User: The target is thioredoxin-dependent peroxiredoxin.

Target sequence: MADVGSAAPDFTLTGAVNQEDVEVSLSDYAGKNLVVLFYPLAFSPVCAEQVPDFNGSLSAIQAKGAEVIAINRDSTFAHKAWSEVLGGVDFPLLADMNLAVSKQFGMEIEGVGITTRGVFIIDKSGNVAFKHVEAAPPDNTLSAEQVLDELDKL

Starting minibinder: SNRFNRMLKKLVEEQIPLWKDVAERAKKNPPAQEWILRFLKMSRKFVKKFYRRAKKDPEITQEVLDVLEEFIEELKKWIKELEEILAQ

The predicted pose of the binder on its target:
């Protein structure tokens, strides 16, 4: 499990930034703090609020020496399309279609085949410094502003 | 544009089976049924709102509107099925 104080699970996933294909590994962020969002699916109303919330704070997060990525089971194509629906998303949306990475982070809801909603902060050394996991996918109790406050503690 | 309409149509077509899978799995997972029902209801409300905006947009094709309508109706069906299970 990806508990606070442990090394974050390693991964390499493909996905999109807006309309551009990307491949992202955890090691790409060595030396930076990394905010990792998990959300269940496109067309859920909470992800239509959460993802733009973090995109609107992206510059502030980057000013604190951090980056943002997001992970769910949607395909890279779905991420590109959803990004366009949302008016653009300037951080990577990554395709964990088999939920293998989500399972390593403890984010898969067993028996349902989607992730719950959550936010991790992985510190500059690759350890989990912060973890917030919602009890159920419809819940969204942590804002980008609160994540900025958490980044200040690092 | 033609590109956006093709992307949106395909996105909705990809979403329908994913959401169906979630709803079907919920039938076999009693602890999850109440929050999945809430999740489906919130998503249907969102897709209906999105559909109403899309219907007013002259750049959105009827093909996109048709798949959005299908998605809304499938969500309604899955919601009803879960409501019936929870009422037992």
């Amino acid at each position: 499990m990806a508990d606070v104080g442990s090394a974050a699970p390693d991964f390499t996933l493909t996905g999109a930034v807006n309309q551009e294909d990307v491949e992202v590994s955890l090691s790409d962020y060595a030396g930076k703090n990394l905010v990792v969002l998990f959300y269940p699916l496109a067309f859920s109303p909470v992800c239509a609020e959460q993802v733009p919330d973090f995109n609107g704070s992206l510059s502030a997060i980057q000013a604190k020496g951090a980056e943002v990525i997001a992970i769910n089971r949607d395909s890279t194509f779905a991420h590109k399309a959803w990004s366009e629906v949302l008016g653009g998303v300037d951080f990577p949306l990554l395709a964990d279609m088999n939920l293998a990475v989500s399972k390593q982070f403890g984010m898969e809801i067993e028996g349902v085949g989607i992730t719950t909603r959550g936010v991790f902060i992985i510190d500059k050394s690759g350890n989990v410094a912060f973890k917030h996991v919602e009890a159920a996918p419809p819940d969204n109790t942590l804002s980008a502003e609160q994540v900025l406050d958490e980044l200040d503690k690092l | 544009s033609n590109r956006f309409n093709r992307m949106l149509k395909k996105l909705v077509e990809e979403q329908i089976p994913l959401w169906k899978d979630v709803a079907e799995r919920a039938k076999k997972n009693p602890p999850a049924q109440e929050w999945i029902l809430r999740f489906l209801k919130m998503s249907r409300k969102f897709v209906k709102k999105f559909y109403r905006r899309a219907k007013k947009d002259p750049e959105i094709t009827q093909e996109v509107l048709d798949v959005l309508e299908e998605f809304i109706e499938e969500l309604k069906k899955w919601i009803k099925e879960l409501e019936e299970i929870l009422a037992q």

Expert: All structures and outcomes discussed here are model predictions rather than experimental measurements.

User: What does Leu18 to Asn do in the binder's first helix?

Expert: Predicted binding is essentially unchanged. Leu18 rests against the target's Leu41, and Asn keeps that contact while adding a hydrogen bond to the target's Arg73. The new bond may only offset the loss of nonpolar surface. The starting design remains the incumbent, the best so far.

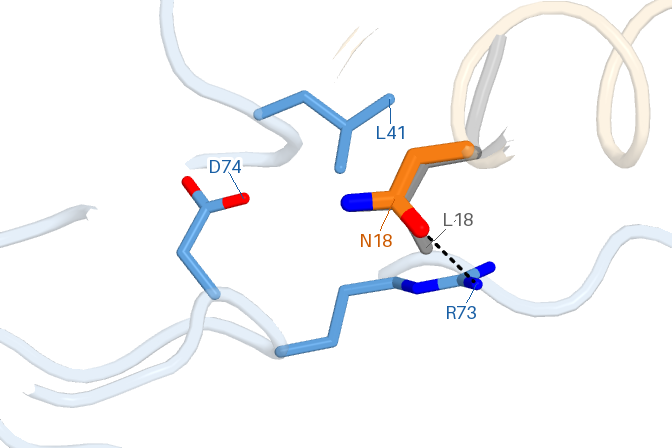
Leu18 to Asn near the target's Leu41, Arg73 and Asp74, with the old side chain gray, the new one orange and target residues blue. The close-ups each come from a single predicted structure, whose polar contacts are dashed; the discussion ignores those that don't recur across predictions.

User: And Phe4 to Tyr, near the start of that helix?

Expert: It performs about as well as the incumbent in silico and is not kept. Either ring lies against the target's Glu84, and the added hydroxyl finds no new partner on the target.

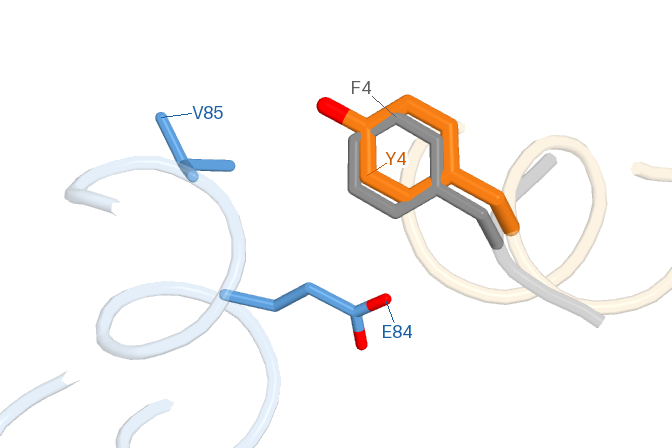
Phe4 to Tyr beside the target's Glu84 and Val85.

User: What about Leu18 to Met?

Expert: This is expected neither to help nor to hurt, so Leu stays. Met, also nonpolar but more flexible, meets the target's Leu41 just as Leu does.

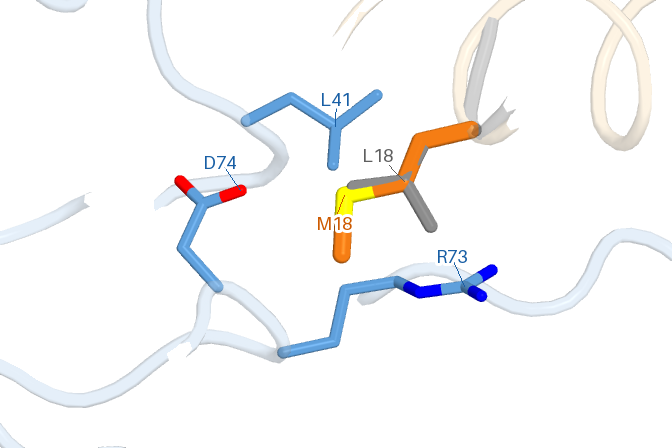
Leu18 to Met with the target's Leu41, Arg73 and Asp74.

User: How does Glu14 to Leu fare, also in the first helix?

Expert: Predicted binding holds steady, and the incumbent stands. Glu14 hydrogen-bonds to the target's Ser75, whereas Leu leans on the target's Phe77. A polar contact is exchanged for a hydrophobic one, apparently of similar worth.

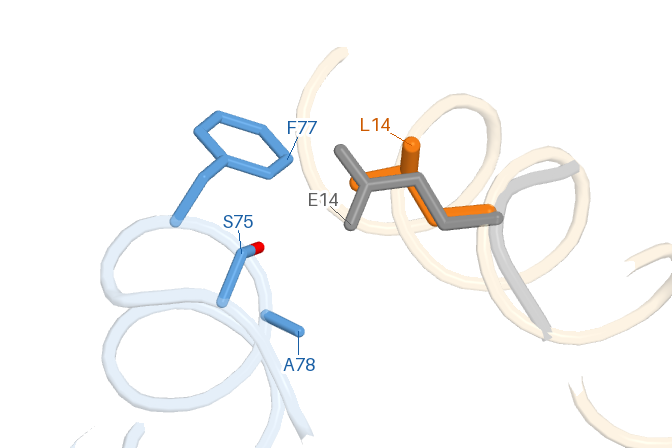
Glu14 to Leu near the target's Ser75, Phe77 and Ala78.

User: Suppose Glu14 to Val and Leu18 to Asn come together with Ile36 to Phe in the second helix.

Expert: The combination ties with the incumbent in silico and is set aside. Val14 trades the bond to the target's Ser75 for contact with its Phe77. Asn18 leaves the target's Leu41 and hydrogen-bonds to Arg73 and Asp74, while Phe36 loses the contact Ile has with the target's Val112. Other contacts shift too, so individual gains and losses could be cancelling.

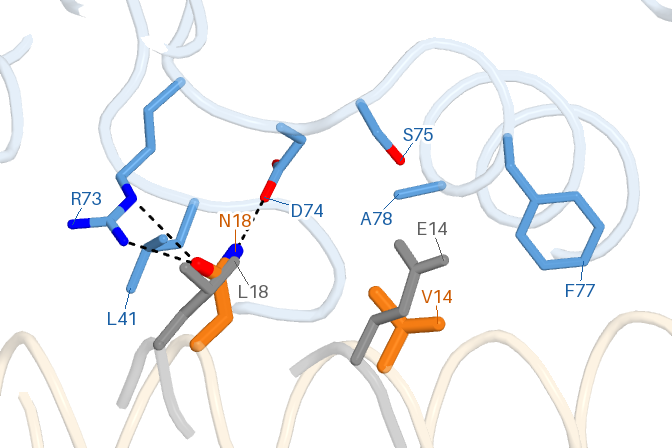
Leu18 to Asn and Glu14 to Val, with target residues including Leu41, Arg73, Asp74 and Phe77.

User: What happens with Leu11 to Ile and Gln15 to Met in the first helix, plus Phe71 to Ile in the third?

Expert: Predicted binding is greatly reduced, and none of them is carried forward. In the incumbent, all three residues touch the target's Phe43. Ile11 still reaches the target's Ala78, Ala81 and Trp82 but misses Phe43, and Ile71 has no lasting target contact. Met15 stays on Phe43 but loses the target's Ala42 and cannot replace Gln's hydrogen bond to its Asp74. A looser fit around Phe43 is a plausible cause, though no single substitution can be blamed.

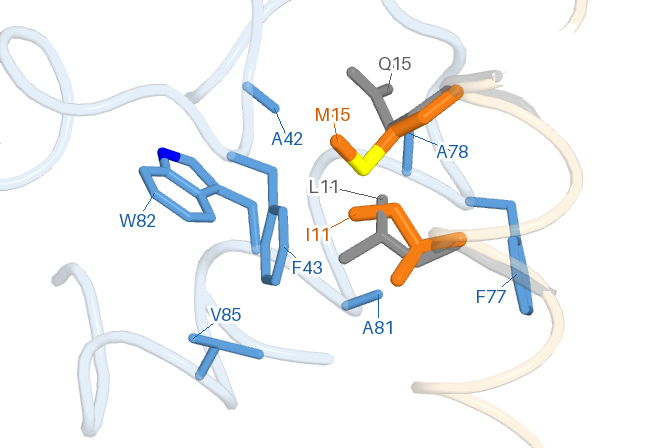
Leu11 to Ile and Gln15 to Met, with target residues including Ala42, Phe43 and Trp82.

User: And Leu11 to Gly by itself?

Expert: It underperforms in silico, so Leu11 is retained. Leu fills the space among the target's Phe43, Ala78, Ala81 and Trp82, while Gly only grazes the target's Phe77, Ala78 and Ala81. Removing the side chain probably leaves this hydrophobic patch poorly covered, and glycine also tends to weaken helices.

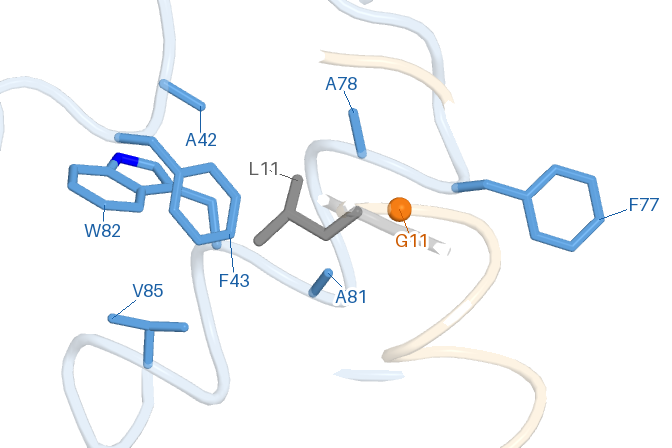
Leu11 to Gly amid the target's Phe43, Phe77, Ala78, Ala81 and Trp82.

User: What does Glu14 to Lys do?

Expert: The charge reversal leaves predicted binding about where it is, and Glu stays. Lys drops the hydrogen bond to the target's Ser75 and settles on no other target residue. Together with the Leu and Val results, this suggests that the bond is dispensable.

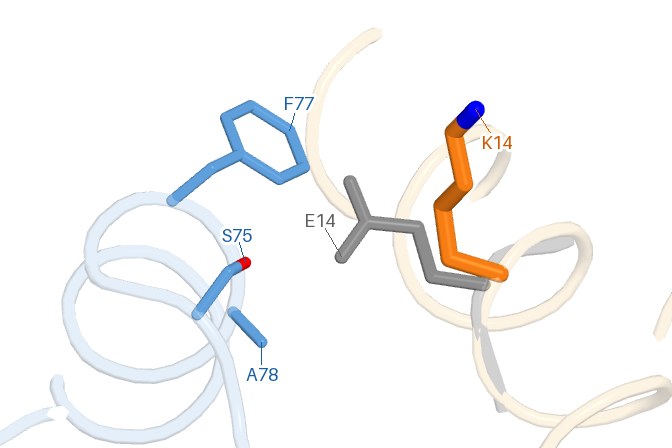
Glu14 to Lys near the target's Ser75, Phe77 and Ala78.

User: How about Phe39 to Tyr in the second helix?

Expert: This substitution is expected to help, and the design becomes the incumbent. Both rings lie against the target's Pro40, Pro137 and Pro138, and prolines are good partners for aromatic faces. Tyr gives up the target's Ser44, which the binder's Phe46 picks up, while the binder's Trp19 loses its hydrogen bond to the backbone of the target's Ala42. The hydroxyl shows no bond to the target, so the contacts do not clearly explain the gain.

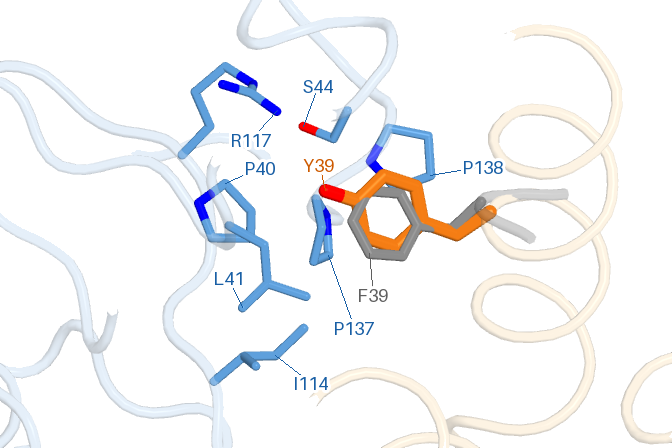
Phe39 to Tyr, with target residues including Pro40, Ser44, Pro137 and Pro138.

User: Further along that helix, what about Phe46 to Arg?

Expert: Predicted binding falls sharply, and the incumbent keeps Phe46. That ring nestles among the target's Phe43, Ser44, Pro45, Ala48 and Trp82, whereas Arg reaches only Pro45. The binder's Leu68 also loses touch with the target's Phe43. A flexible, charged side chain is likely a poor substitute for a flat ring in this largely nonpolar hollow.

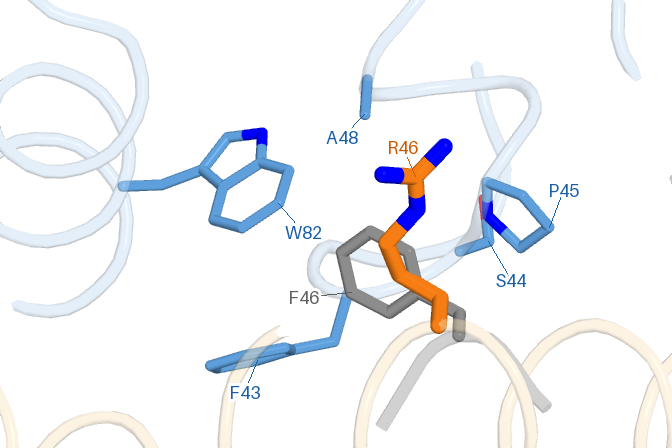
Phe46 to Arg among the target's Phe43, Ser44, Pro45, Ala48 and Trp82.

User: What comes of Lys10 to Arg and Gln15 to Glu in the first helix, with Ser43 to Thr in the second?

Expert: Together they make no appreciable difference to predicted binding and are not adopted. Arg10 lies along the target's Phe77 as Lys does, and Thr43, like Ser, only brushes the target's Pro45. Glu15 keeps the target's Phe43 and adds Ala42, but replaces the hydrogen bond to its Asp74 with a close approach of like charges. Any penalty for that is either small or offset.

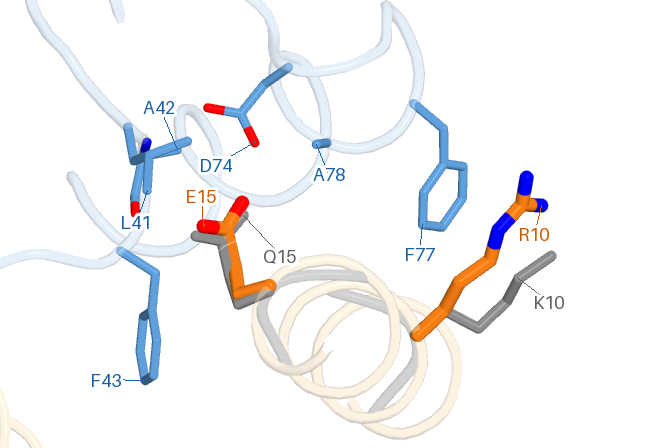
Gln15 to Glu and Lys10 to Arg, with target residues including Phe43, Asp74 and Phe77.

User: And Lys10 to Arg with Asn29 to Val and Trp35 to Asp?

Expert: This design outperforms the incumbent in silico and replaces it, carrying all three substitutions forward. Arg10 keeps the contact with the target's Phe77. In the loop after the binder's first helix, Asn29 hydrogen-bonds to the backbone of the target's Glu110, while Val sits against its Gly111 and Val112. In the second helix, Trp35 spans the target's Ile109, Val112, Ala136 and Pro137, but Asp touches only Ala136. The binder's Tyr39 also gains the target's Ile114. Perhaps removing the bulky ring lets neighbors fit these target loops better, but the step cannot show which substitution is responsible.

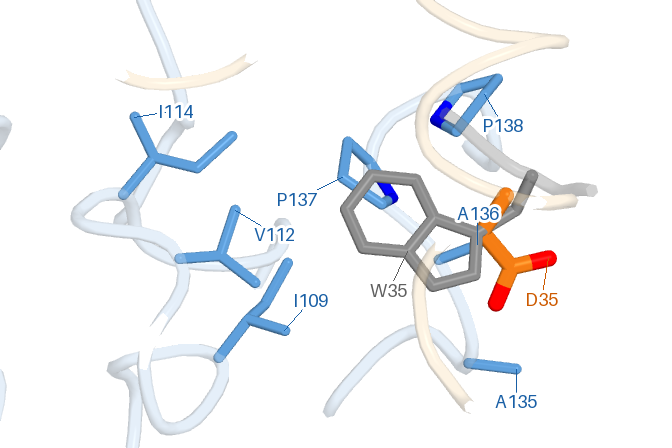
Trp35 to Asp, with target residues including Ile109, Val112, Ala136 and Pro137.

User: What does Leu18 to Asn do in this background?

Expert: Predicted binding is again unchanged, and Leu remains. Here Leu touches the target's Leu41 and Arg73, and Asn exchanges both for a hydrogen bond to its Asp74. With nonpolar and charged neighbors available, this position seems to accept either kind of contact.

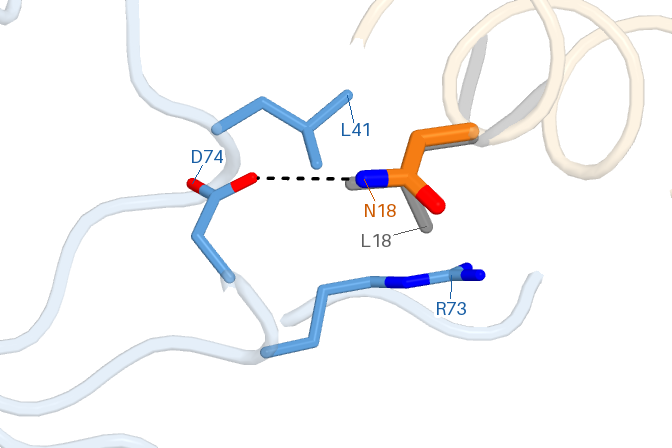
Leu18 to Asn beside the target's Leu41, Arg73 and Asp74.

User: And Glu69 to Lys in the third helix?

Expert: No real effect on binding is expected, and the incumbent holds. Neither side chain engages the target consistently, which probably explains why the charge matters so little.

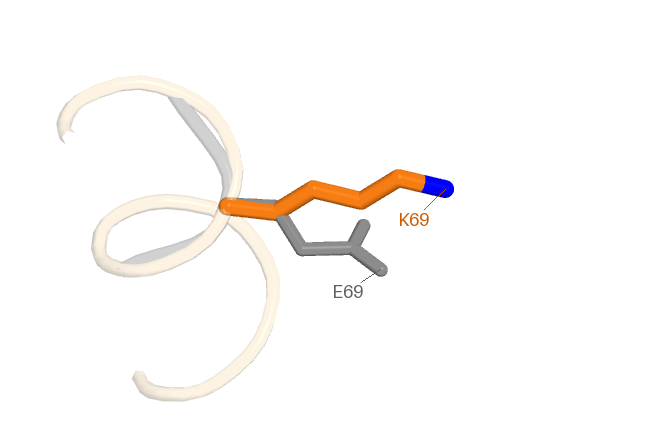
Glu69 to Lys, with no target residue near enough to be drawn.

User: What about Tyr39 to Phe?

Expert: The two come out level in silico, so Tyr stays. Phe keeps the target's Pro40, Ile114, Pro137 and Pro138 and regains Ser44. The earlier advantage of Tyr thus appears to depend on its surroundings rather than on the hydroxyl alone.

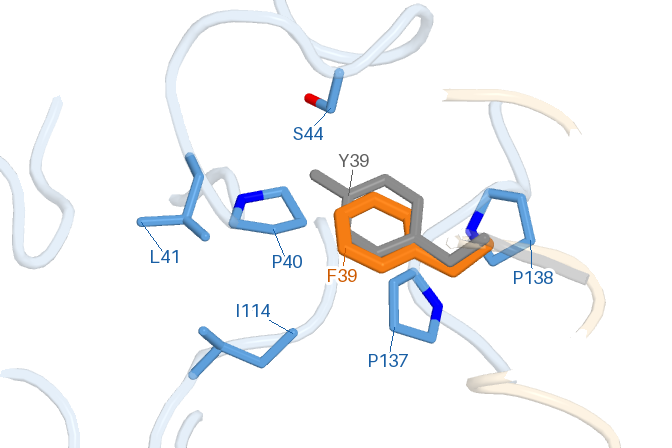
Tyr39 to Phe, with target residues including Pro40, Ser44, Ile114, Pro137 and Pro138.

User: Which design is best overall?

Expert: It is the one carrying Lys10 to Arg, Asn29 to Val, Trp35 to Asp and Phe39 to Tyr. Its predicted binding is greatly improved over the start, and its interface is modelled with confidence.

Final sequence: SNRFNRMLKRLVEEQIPLWKDVAERAKKVPPAQEDILRYLKMSRKFVKKFYRRAKKDPEITQEVLDVLEEFIEELKKWIKELEEILAQ

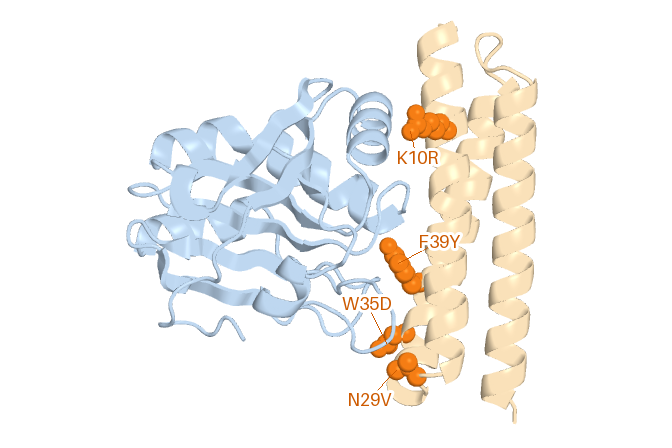
The final complex, with the target pale blue, the binder pale orange and the side chains that differ from the start as orange spheres.

User: What does this target want from a binder?

Expert: The predictions favor a close hydrophobic fit around the target's Phe43 and Trp82. The best-supported anchors are the binder's Leu11, a bulky aliphatic residue, and Phe46, an aromatic one. The binder's Val12, Gln15, Val47, Phe50, Leu68 and Phe71 also surround Phe43, though none is tested alone.

Against the target's Pro40, Pro137 and Pro138, both Tyr and Phe serve at binder position 39. Val29 and Asp35 are favored beside the neighboring target loops, but only as a set with Arg10. The binder's Arg3, Asp21 and Arg38 form salt bridges with the target's Glu84, Arg73 and Asp139, respectively, whose worth is untested.

Binder positions 14 and 18 accept polar or nonpolar side chains, position 4 takes either Phe or Tyr, and position 69 takes either charge. The predictions argue against removing the side chain at 11, placing Arg at 46, or stripping away several contacts with the target's Phe43 at once.